Client: The target is hydroxymyristoyl-ACP dehydratase from Bacteroidales, an enzyme of the fatty-acid synthesis family; the sequence may be only one domain of it. The binder is a minibinder of 80 residues.
Target sequence: MSMEDKVLARGEEIFSLIPQRPPMTMVDTLYSADETGGETGLTVLKDNVFCLGGQLIEPGLIEHSAQSAAAFAGYRYYLVGEKPHIGLIGEIKSFRIDRLPKEGESLRTRVEVEGEAMGMSLVRTETSVGGERIAGGLIKIFIVD
Starting binder: DKDDEESIKVIRKFLAGLRALQAAFLATKKMEDKDDKKGFLKKVYNAIIKIIEKIDDDKLVDEYKKIVKKMYKAMKKQLG

Predicted complex (target, then binder):
């Protein structure tokens, strides 16, 4: 990423948006967010606790997607002039995996709001590697001040 | 297929266990004795391992135990 590429949150800045901490943090970047959607990232490091045999296994990919939804949902409050809020993973309602990412791959996860009600967001996710869709899901997120 | 719903249910339970382990780790910050912190974290870790061992899929049991162990070791290292 060049110095000219702005991101909305990276590294420890993610901790303002989700409660997960190392070694369980599965989002390293929030690239963009607007009223209805956003994009997160994760580079799959060799020492990621969910990496086995050179791959990020199924629970790790699902956790990445859930944390992406949470980070986005929490960040949306900043867009309307509030402080960012913490997004809590409430429920993984559905999930589909086409393939598992390999160690070293960089995930890009598109998130979109499908529905919302007082402190709760239903967020659809789609994860890609190099433009190839590899997974998607539907996550319920609760917001905490 | 018909096994997809059961697979997701198993993964949900596993991830809930990992979140419980992280919550236990964070709770140790309110404790003062390093041995008490490590003992508490170990109790939660052992409970999660017992739950994982009930999964009717030896490959998943092996994989999930490895993940919980890696998570537990990393948290224990942070305690000093």
């Amino acid at each position: 990423m060049s110095m000219e590429d702005k991101v909305l949150a990276r590294g420890e800045e993610i901790f303002s948006l989700i409660p997960q901490r190392p070694p369980m943090t599965m989002v390293d970047t929030l690239y963009s967010a607007d009223e209805t959607g956003g994009e997160t990232g994760l580079t799959v490091l060799k020492d990621n606790v969910f990496c086995l045999g050179g791959q990020l296994i199924e629970p790790g990919l699902i956790e990445h997607s859930a944390q992406s939804a949470a980070a986005f949902a929490g960040y949306r409050y900043y867009l309307v002039g509030e402080k960012p809020h913490i997004g809590l993973i409430g429920e993984i309602k559905s999930f589909r995996i086409d393939r598992l990412p390999k160690e070293g791959e960089s995930l890009r996860t598109r998130v979109e709001v499908e529905g919302e009600a007082m402190g709760m967001s239903l967020v659809r996710t789609e994860t890609s590697v190099g433009g190839e869709r590899i997974a998607g899901g539907l996550i319920k997120i609760f917001i905490v001040d | 297929d018909k096994d997809d719903e059961e697979s997701i249910k198993v993964i949900r339970k596993f991830l809930a266990g990992l979140r419980a382990l992280q919550a236990a780790f964070l709770a140790t910050k309110k404790m003062e004795d390093k041995d008490d912190k490590k003992g508490f974290l170990k109790k939660v870790y052992n409970a999660i391992i017992k739950i994982i061992e009930k999964i009717d899929d030896d490959k998943l049991v092996d994989e999930y135990k490895k993940i919980v162990k890696k998570m537990y070791k990393a948290m224990k290292k942070q305690l000093g």
What does the site look like?

Consultant: It is mostly greasy, with polar edges. The target offers P22, P23 and M24 on one loop, V49, F50, L52 and I57 on another stretch, P59 and I62 on a helix, and I89 and I92 on a strand. Exposed backbone runs along the loops and the strand, and the target's E63 adds a negative charge. The starting binder uses two helices. On helix 1, I11, F14, L15 and L18 supply greasy contacts, R12 hydrogen-bonds to strand backbone and R19 forms a salt bridge with the target's E63. On helix 3, I67 and M71 pack against the loops while K70 hydrogen-bonds to their backbone. Helix 2 makes no listed contact. The structures here are models, and every change in binding is a computed prediction, not a measurement.

Client: Trial 1 is the edit E63Y, on the binder's helix 3. True or false: this variant is predicted to bind less tightly than the reference, which for now is the starting design?

Consultant: True; the predicted binding is far weaker, so the starting design remains the reference. The binder's E63 packs against the target's L52, and Y63 still does. The losses are next door: K66 no longer reaches L52, and K70 drops its hydrogen bonds to the backbone of N48 and V49. The larger aromatic ring probably disturbs these neighbours.

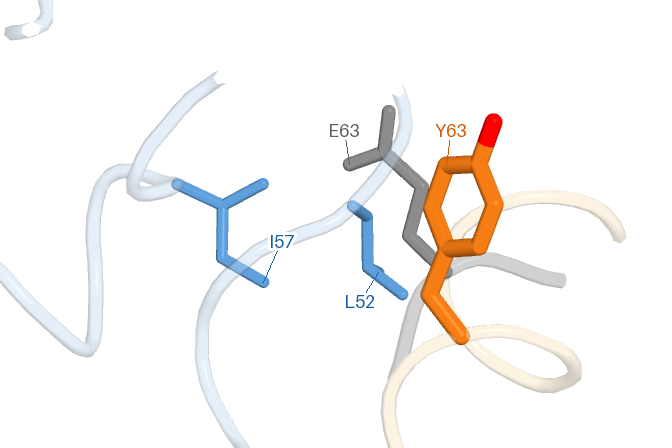
Close-up of the binder edit E63Y near the target's L52 and I57, with the old side chain in gray, the new one in orange and the target's residues in blue. These views use one predicted model apiece and draw its polar contacts as dashes; the text follows the consensus of the predictions, so the two can differ.

Client: Trial 2 is Q22D, on helix 1. Does this edit leave the predicted affinity intact?

Consultant: No, predicted affinity increases, and the variant with D22 becomes the reference. The contacts hardly explain it. Q22 packs on the target's Q20 and M24 and hydrogen-bonds to the backbone of R21, and D22 does all of the same. Elsewhere, I67 even loses its contact with L52. Perhaps the shorter side chain holds the same contacts with less freedom to give up.

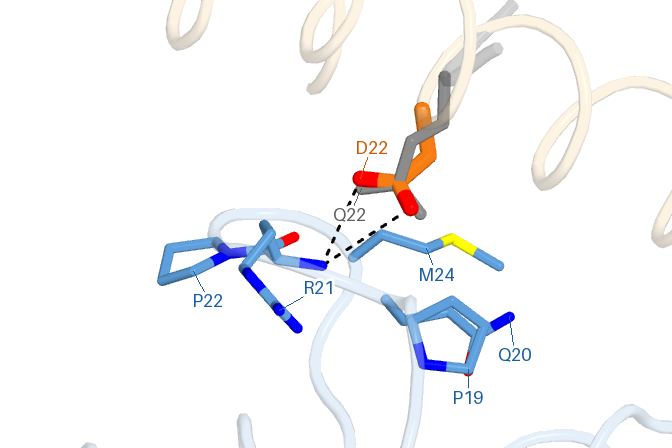
Close-up of the binder edit Q22D near the target's P19, Q20, R21, P22 and M24.

Client: Trial 3 combines L15H on helix 1 with I67F and K70F on helix 3. Could these edits cost the binder some of its predicted grip?

Consultant: Yes, the predicted grip loosens greatly, and the reference stands. In the reference, L15 packs among the target's F50, P59, I62 and E63, I67 packs on F50 and I57, and K70 hydrogen-bonds to the backbone of N48, V49 and C51. For the variant, the model finds no placement it can trust, so there are no new contacts to read. Putting polar histidine in a greasy spot and removing lysine's hydrogen bonds may both hurt, but the trial cannot separate the three edits.

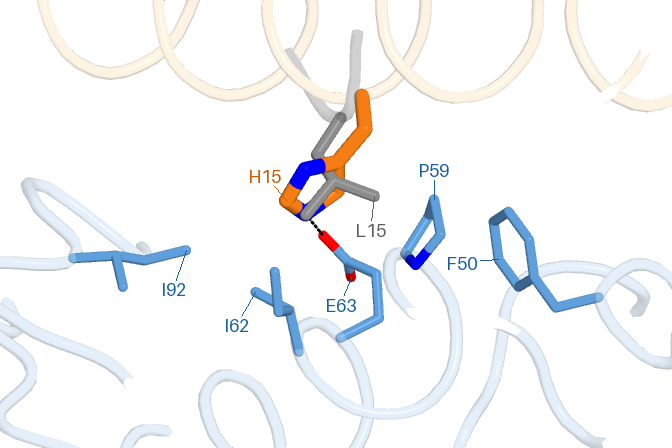
Close-up of the binder edit L15H near the target's F50, P59, I62, E63 and I92.

Client: Trial 4 is R12E, on helix 1, which reverses a charge. True or false: the variant is predicted to bind less tightly than the reference?

Consultant: False; predicted binding is roughly equal, and the reference is unchanged. R12 packs on the target's I92 and hydrogen-bonds to the backbone of I92 and K93. E12 keeps the packing and the bond to I92 but gives up the one to K93, while the binder's I8 gains a contact with I92. Glutamate can also hydrogen-bond, which likely helps it stand in for arginine here.

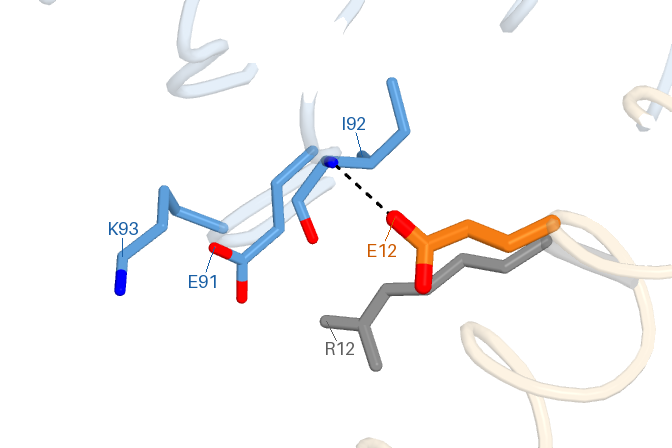
Close-up of the binder edit R12E near the target's E91, I92 and K93.

Client: Trial 5 joins R12Q and L15M on helix 1 with K66L on helix 3. Do these edits leave the predicted affinity intact?

Consultant: No, predicted affinity drops, and the design with D22 stays the reference. Q12 packs on the target's E91 and I92 and keeps the hydrogen bond to I92 backbone, but not the one to K93. M15 holds F50, P59 and the target's E63 yet loses I62. L66 still packs on L52, as K66 does, and M71 gains F50. Methionine's more flexible chain may fill L15's place less well, though the drop belongs to the group and not to any single edit.

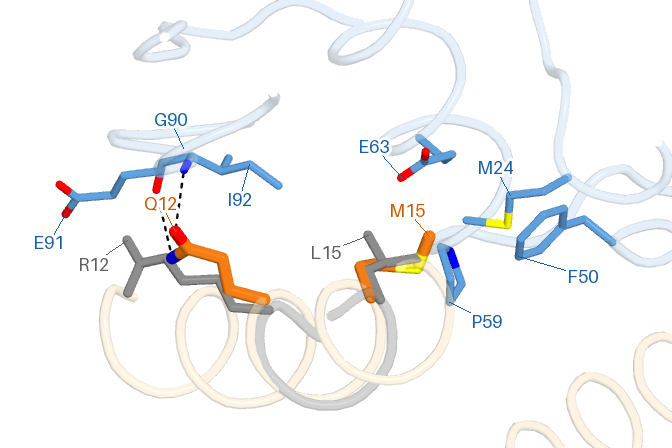
Close-up of the binder edits L15M and R12Q near the target's M24, F50, P59, E63, G90, E91 and I92.

Client: Trial 6 brings I8L and I11T on helix 1 together with Y64F on helix 3. Could they cost the binder some predicted grip?

Consultant: No, the predicted grip stays about as before, and so does the reference. L8 packs on the target's S94 just as I8 does. T11 keeps P59 but gives up E58 and I62. F64 holds P59 as Y64 does, and the binder's E63 picks up I57. Tyrosine's hydroxyl makes no listed contact, so losing it is probably cheap. The shrinkage at position 11 appears tolerated in this company, though a gain from one edit could be hiding a loss from another.

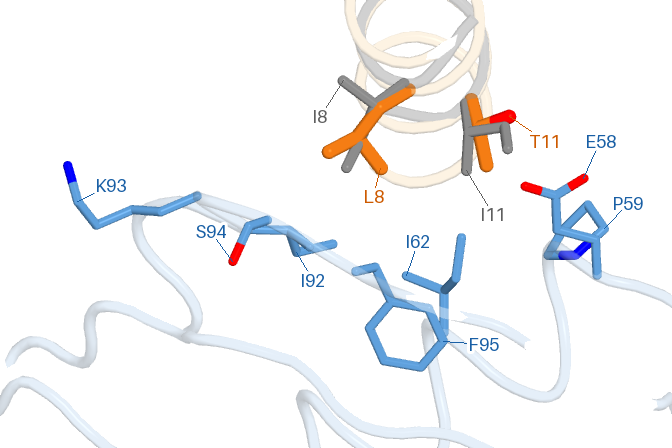
Close-up of the binder edits I8L and I11T near the target's E58, P59, I62, I92, K93, S94 and F95.

Client: Trial 7 has K2M and L15Q on helix 1 and K66M on helix 3. True or false: this variant is predicted to bind less tightly than the reference?

Consultant: True, and by a large margin; the reference holds. Q15 loses L15's packing on the target's F50, P59, I62 and E63, keeping only a hydrogen bond to the backbone of P59. M2 leaves E58 for I97, M66 still packs on L52, and R12 loses its bond to the backbone of K93. A polar amide is likely a poor trade for a greasy side chain at position 15, but the three edits are not tested apart.

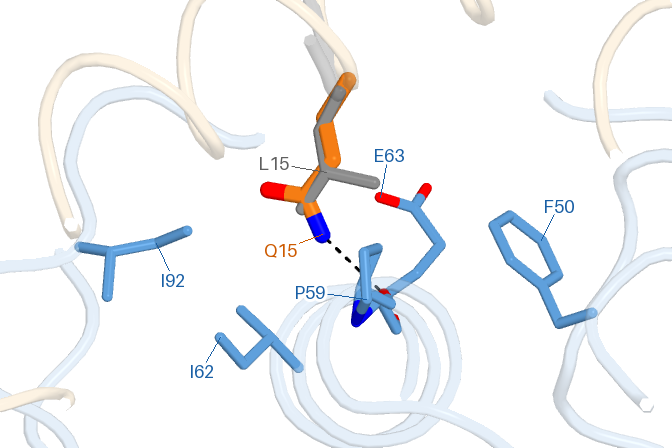
Close-up of the binder edit L15Q near the target's F50, P59, I62, E63 and I92.

Client: Trial 8 sets I8L, A16N and L26I together, all on helix 1. Do they leave the predicted affinity intact?

Consultant: No, predicted affinity rises, and the reference now carries L8, N16 and I26 alongside D22. A16 and L26 start with no steady target contact. N16 packs on the target's L88 and I89 and hydrogen-bonds to I89 backbone, while I26 packs on R21. L8 keeps S94 and adds I92. I11 also gains I92, and both R12 and L15 gain I89, though R12 gives up its hydrogen bonds to I92 and K93. The new polar contact with strand backbone may help, but the credit belongs to the set.

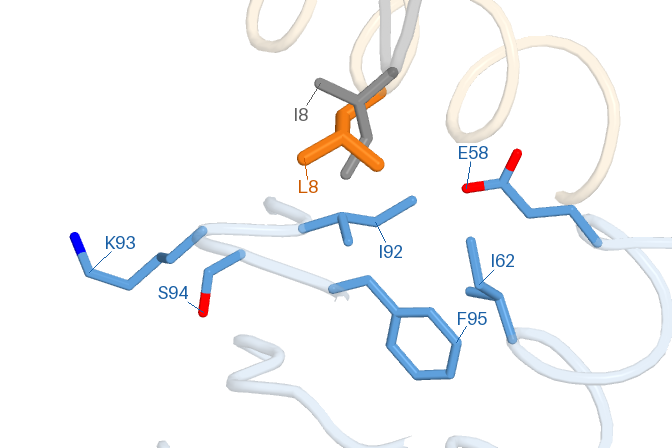
Close-up of the binder edit I8L near the target's E58, I62, I92, K93, S94 and F95.

Client: Trial 9 makes I11V on helix 1 and Y64F and I67V on helix 3. Could these edits cost the binder some predicted grip?

Consultant: No, the predicted grip is roughly unchanged, and the reference stays. V11 keeps the target's P59 and I92 but loses E58 and I62. F64 still packs on P59. V67 holds F50 and gains V49, losing L52 and I57. Around them, K70 gains a hydrogen bond to K46 backbone and packing on D47, while the binder's E63 loses L52 and M71 loses P23. Valine is smaller but still greasy, which may be why the trimming is tolerated.

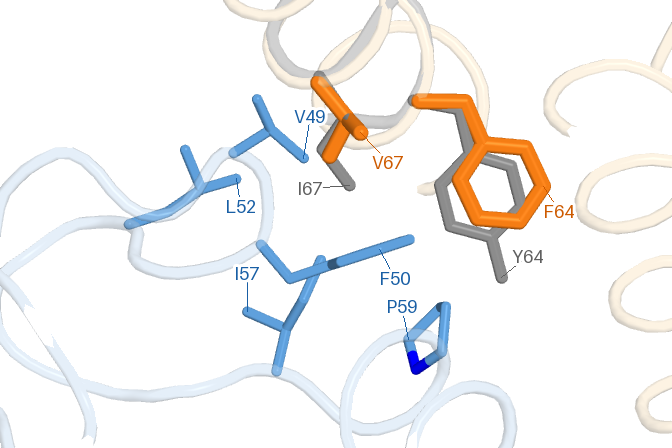
Close-up of the binder edits I67V and Y64F near the target's V49, F50, L52, I57 and P59.

Client: Trial 10 is K38Q, on helix 2. True or false: the variant is predicted to bind less tightly than the reference?

Consultant: False; predicted binding is about equal, and nothing is carried forward. Neither K38 nor Q38 has a steady target contact, so little change is expected. The model does lose the hydrogen bond from Q78 to the backbone of the target's P22, a shift that the edited position does not explain.

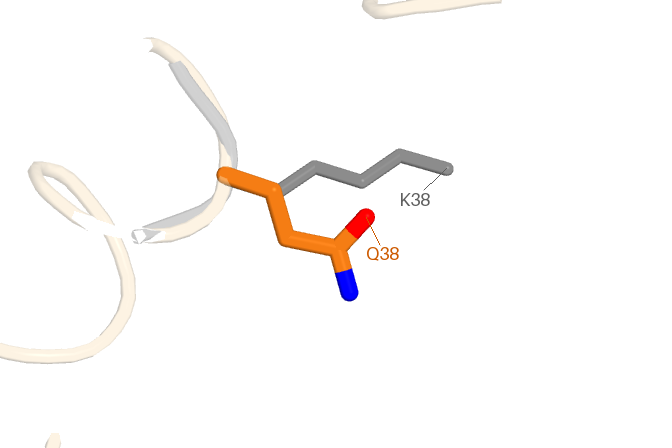
Close-up of the binder edit K38Q, with no target residue close enough to be drawn.

Client: Trial 11 puts I11Y and R12F on helix 1 and K70M on helix 3. Do they leave the predicted affinity intact?

Consultant: No, predicted affinity falls sharply, and the reference is kept. Y11 retains the target's E58, P59 and I62 but loses I92. F12 packs on E91 and I92, where R12 packs on I89, G90 and I92. M70 still touches V49 but has none of K70's hydrogen bonds to N48, V49 and C51. I67 gains V49, yet L15 loses I89 and N16 loses both L88 and its bond to I89 backbone. Methionine cannot replace lysine's hydrogen bonds, a likely part of the cost, with each edit's share unknown.

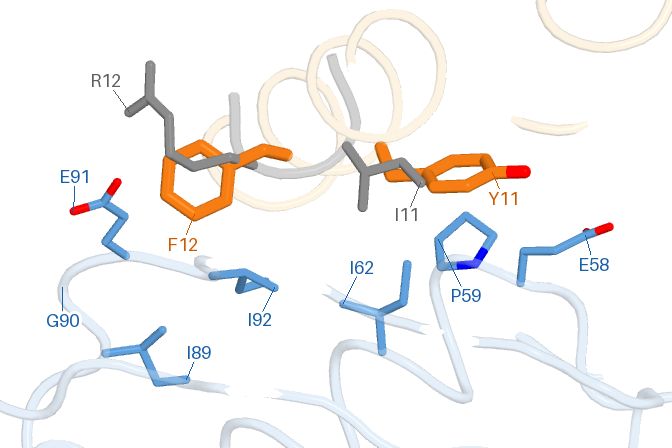
Close-up of the binder edits I11Y and R12F near the target's E58, P59, I62, I89, G90, E91 and I92.

Client: Trial 12 has R12H and L15I on helix 1 and M71W on helix 3. Could they cost the binder some predicted grip?

Consultant: Yes, the predicted grip loosens a great deal, and the reference remains. H12 keeps the packing of R12 and even adds a hydrogen bond to the backbone of the target's I89. I15 keeps P59, I62 and the target's E63 but loses F50 and I89. W71 touches the same P23, M24 and V49 as M71. Nearby, L8 swaps S94 for F95, I11 loses E58 and I92, and Y64 gains I57. Isoleucine's different branching may fit position 15 less well, but this remains a joint result.

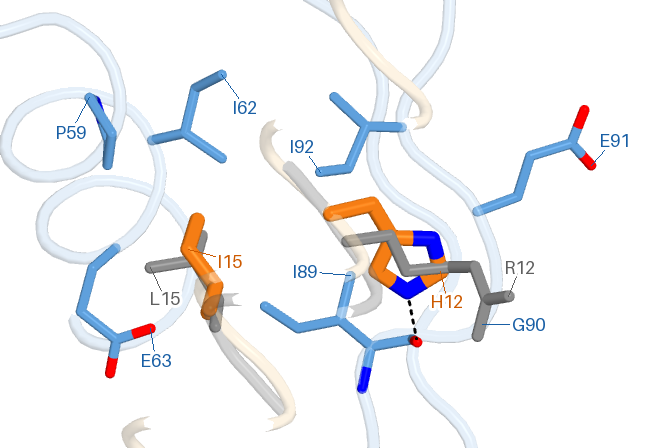
Close-up of the binder edits L15I and R12H near the target's P59, I62, E63, I89, G90, E91 and I92.

Client: Trial 13 gathers R12Y, F14Y and L18G, all on helix 1. True or false: the variant is predicted to bind less tightly than the reference?

Consultant: True, far less tightly, so the reference is untouched. R12 packs on the target's I89, G90 and I92, F14 on P59, and L18 on M24 and F50. With the edits, the model gives no reliable placement, leaving no new contacts to compare. Glycine has no side chain with which to replace leucine's greasy contacts, a plausible contributor among three untested shares.

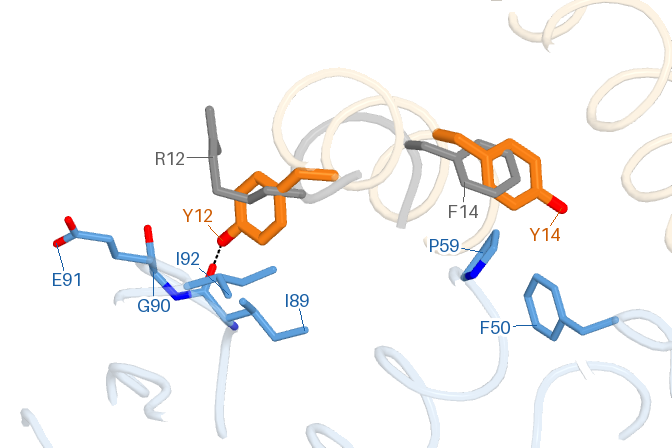
Close-up of the binder edits R12Y and F14Y near the target's F50, P59, I89, G90, E91 and I92.

Client: Trial 14 combines L8M, F14Y and L15Y, again on helix 1. Do they leave the predicted affinity intact?

Consultant: No, predicted affinity drops steeply, and the reference stays put. M8 loses the target's I92 and S94 for a marginal touch on F95. Y14 still packs on P59. Y15 gains I92 and a hydrogen bond to the target's E63, and keeps I62, but loses F50, P59 and I89. I11 loses I62 and I92, and R12 loses I89; small gains by D22 to Q20 and I26 to P19 do not offset this. Tyrosine is probably too bulky for leucine's place, though the edits are not separated.

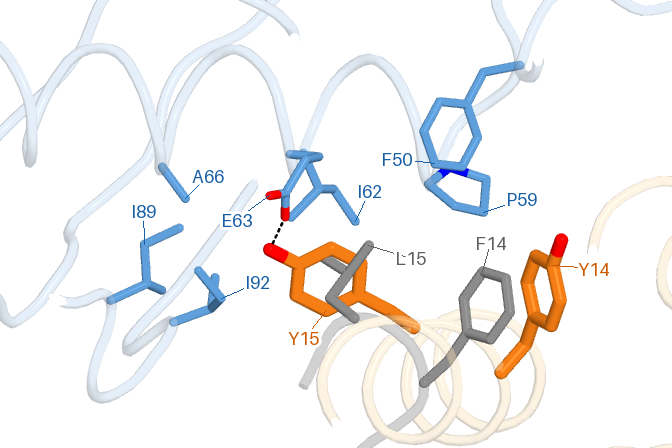
Close-up of the binder edits L15Y and F14Y near the target's F50, P59, I62, E63, A66, I89 and I92.

Client: Trial 15 makes D22N on helix 1, G39K on helix 2 and M71S on helix 3. Could these edits cost the binder some predicted grip?

Consultant: No, the predicted grip stays about the same, and the reference does not change. N22 keeps the hydrogen bond to the backbone of the target's R21 and the contact with M24 but loses Q20. Position 39 has no steady contact before or after. S71 makes only marginal contact with P23, M24 and V49, where M71 packs on all three. I67 gains V49, and K70 trades its bond to C51 for one to D47. That new packing may partly cover for the small serine.

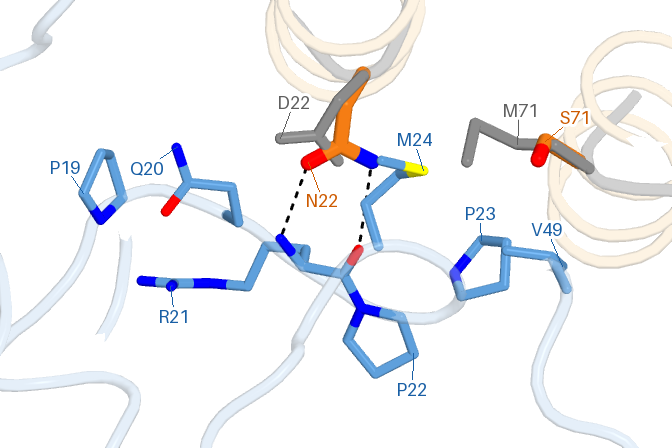
Close-up of the binder edits D22N and M71S near the target's P19, Q20, R21, P22, P23, M24 and V49.

Client: Trial 16 sets L8I on helix 1 with I67F and M71W on helix 3. True or false: the variant is predicted to bind less tightly than the reference?

Consultant: True, and the predicted loss is large; the reference is kept. I8 holds the target's I92 but loses S94. F67 packs on V49 and F50, giving up L52 and I57. W71 keeps M24 and V49 but loses P23. K70 gains K46 and D47, yet I11 and R12 both lose I92 and L18 loses F50. Two large aromatic side chains on helix 3 may push the binder out of its fit, but L8I could also contribute.

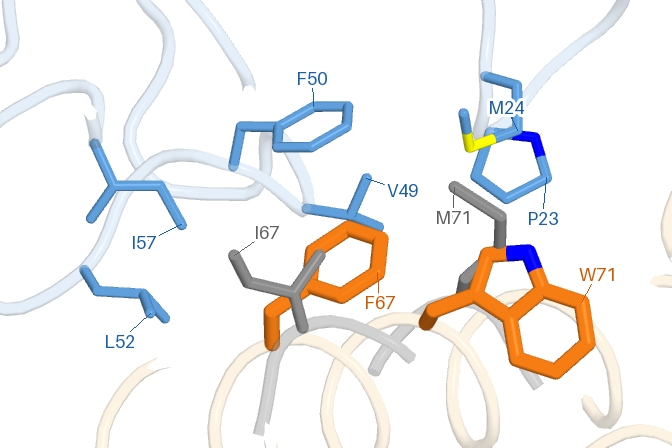
Close-up of the binder edits I67F and M71W near the target's P23, M24, V49, F50, L52 and I57.

Client: Which design stands as the overall best?

Consultant: The one from trial 8, carrying I8L, A16N, Q22D and L26I. It is predicted to bind far better than the starting design, with a confidently modelled interface. Whether it really binds is unknown.
Final binder: DKDDEESLKVIRKFLNGLRALDAAFIATKKMEDKDDKKGFLKKVYNAIIKIIEKIDDDKLVDEYKKIVKKMYKAMKKQLG

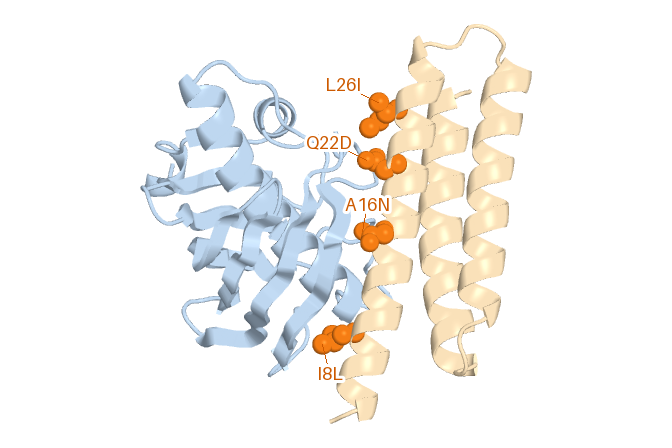
The whole final complex, with the target in pale blue, the binder in pale orange and the side chains that differ from the start as orange spheres.

Client: What, then, does this target want from a binder?

Consultant: The predictions favor a greasy core on helix 1. L15 sits centrally, among the target's F50, P59, I62 and I89, and every group replacing it with H, M, Q, I or Y fares worse. That pattern favors leucine, though L15 is never edited alone. Position 11 seems to accept smaller side chains, since the groups with T or V hold level while the one with Y falls. Leucine suits position 8 in the best design, but its own effect is not isolated.

On helix 3, K70 is worth keeping for its hydrogen bonds to loop backbone; both groups that replace it, with F or M, fall far. I67 and M71 call for modest size: V67 and S71 appear in groups that hold level, while F67 and W71 appear only in groups that fall far. Y64 can apparently become phenylalanine. The binder's E63 should not become tyrosine, a clear result because that edit is tested alone.

At the polar edges, D22 is favored over Q22 on its own evidence, and N22 seems workable in a group. N16 offers a hydrogen bond to strand backbone, with its benefit unproven in isolation. R12 tolerates glutamate, so a positive charge is not essential there, whereas the groups with aromatic residues at that position do poorly. Helix 2 makes no direct contact, and K38Q alone changes little. Above all, the predictions advise against bulky aromatics or polar replacements in the greasy core, and against giving up the side chains that hydrogen-bond to the target's backbone.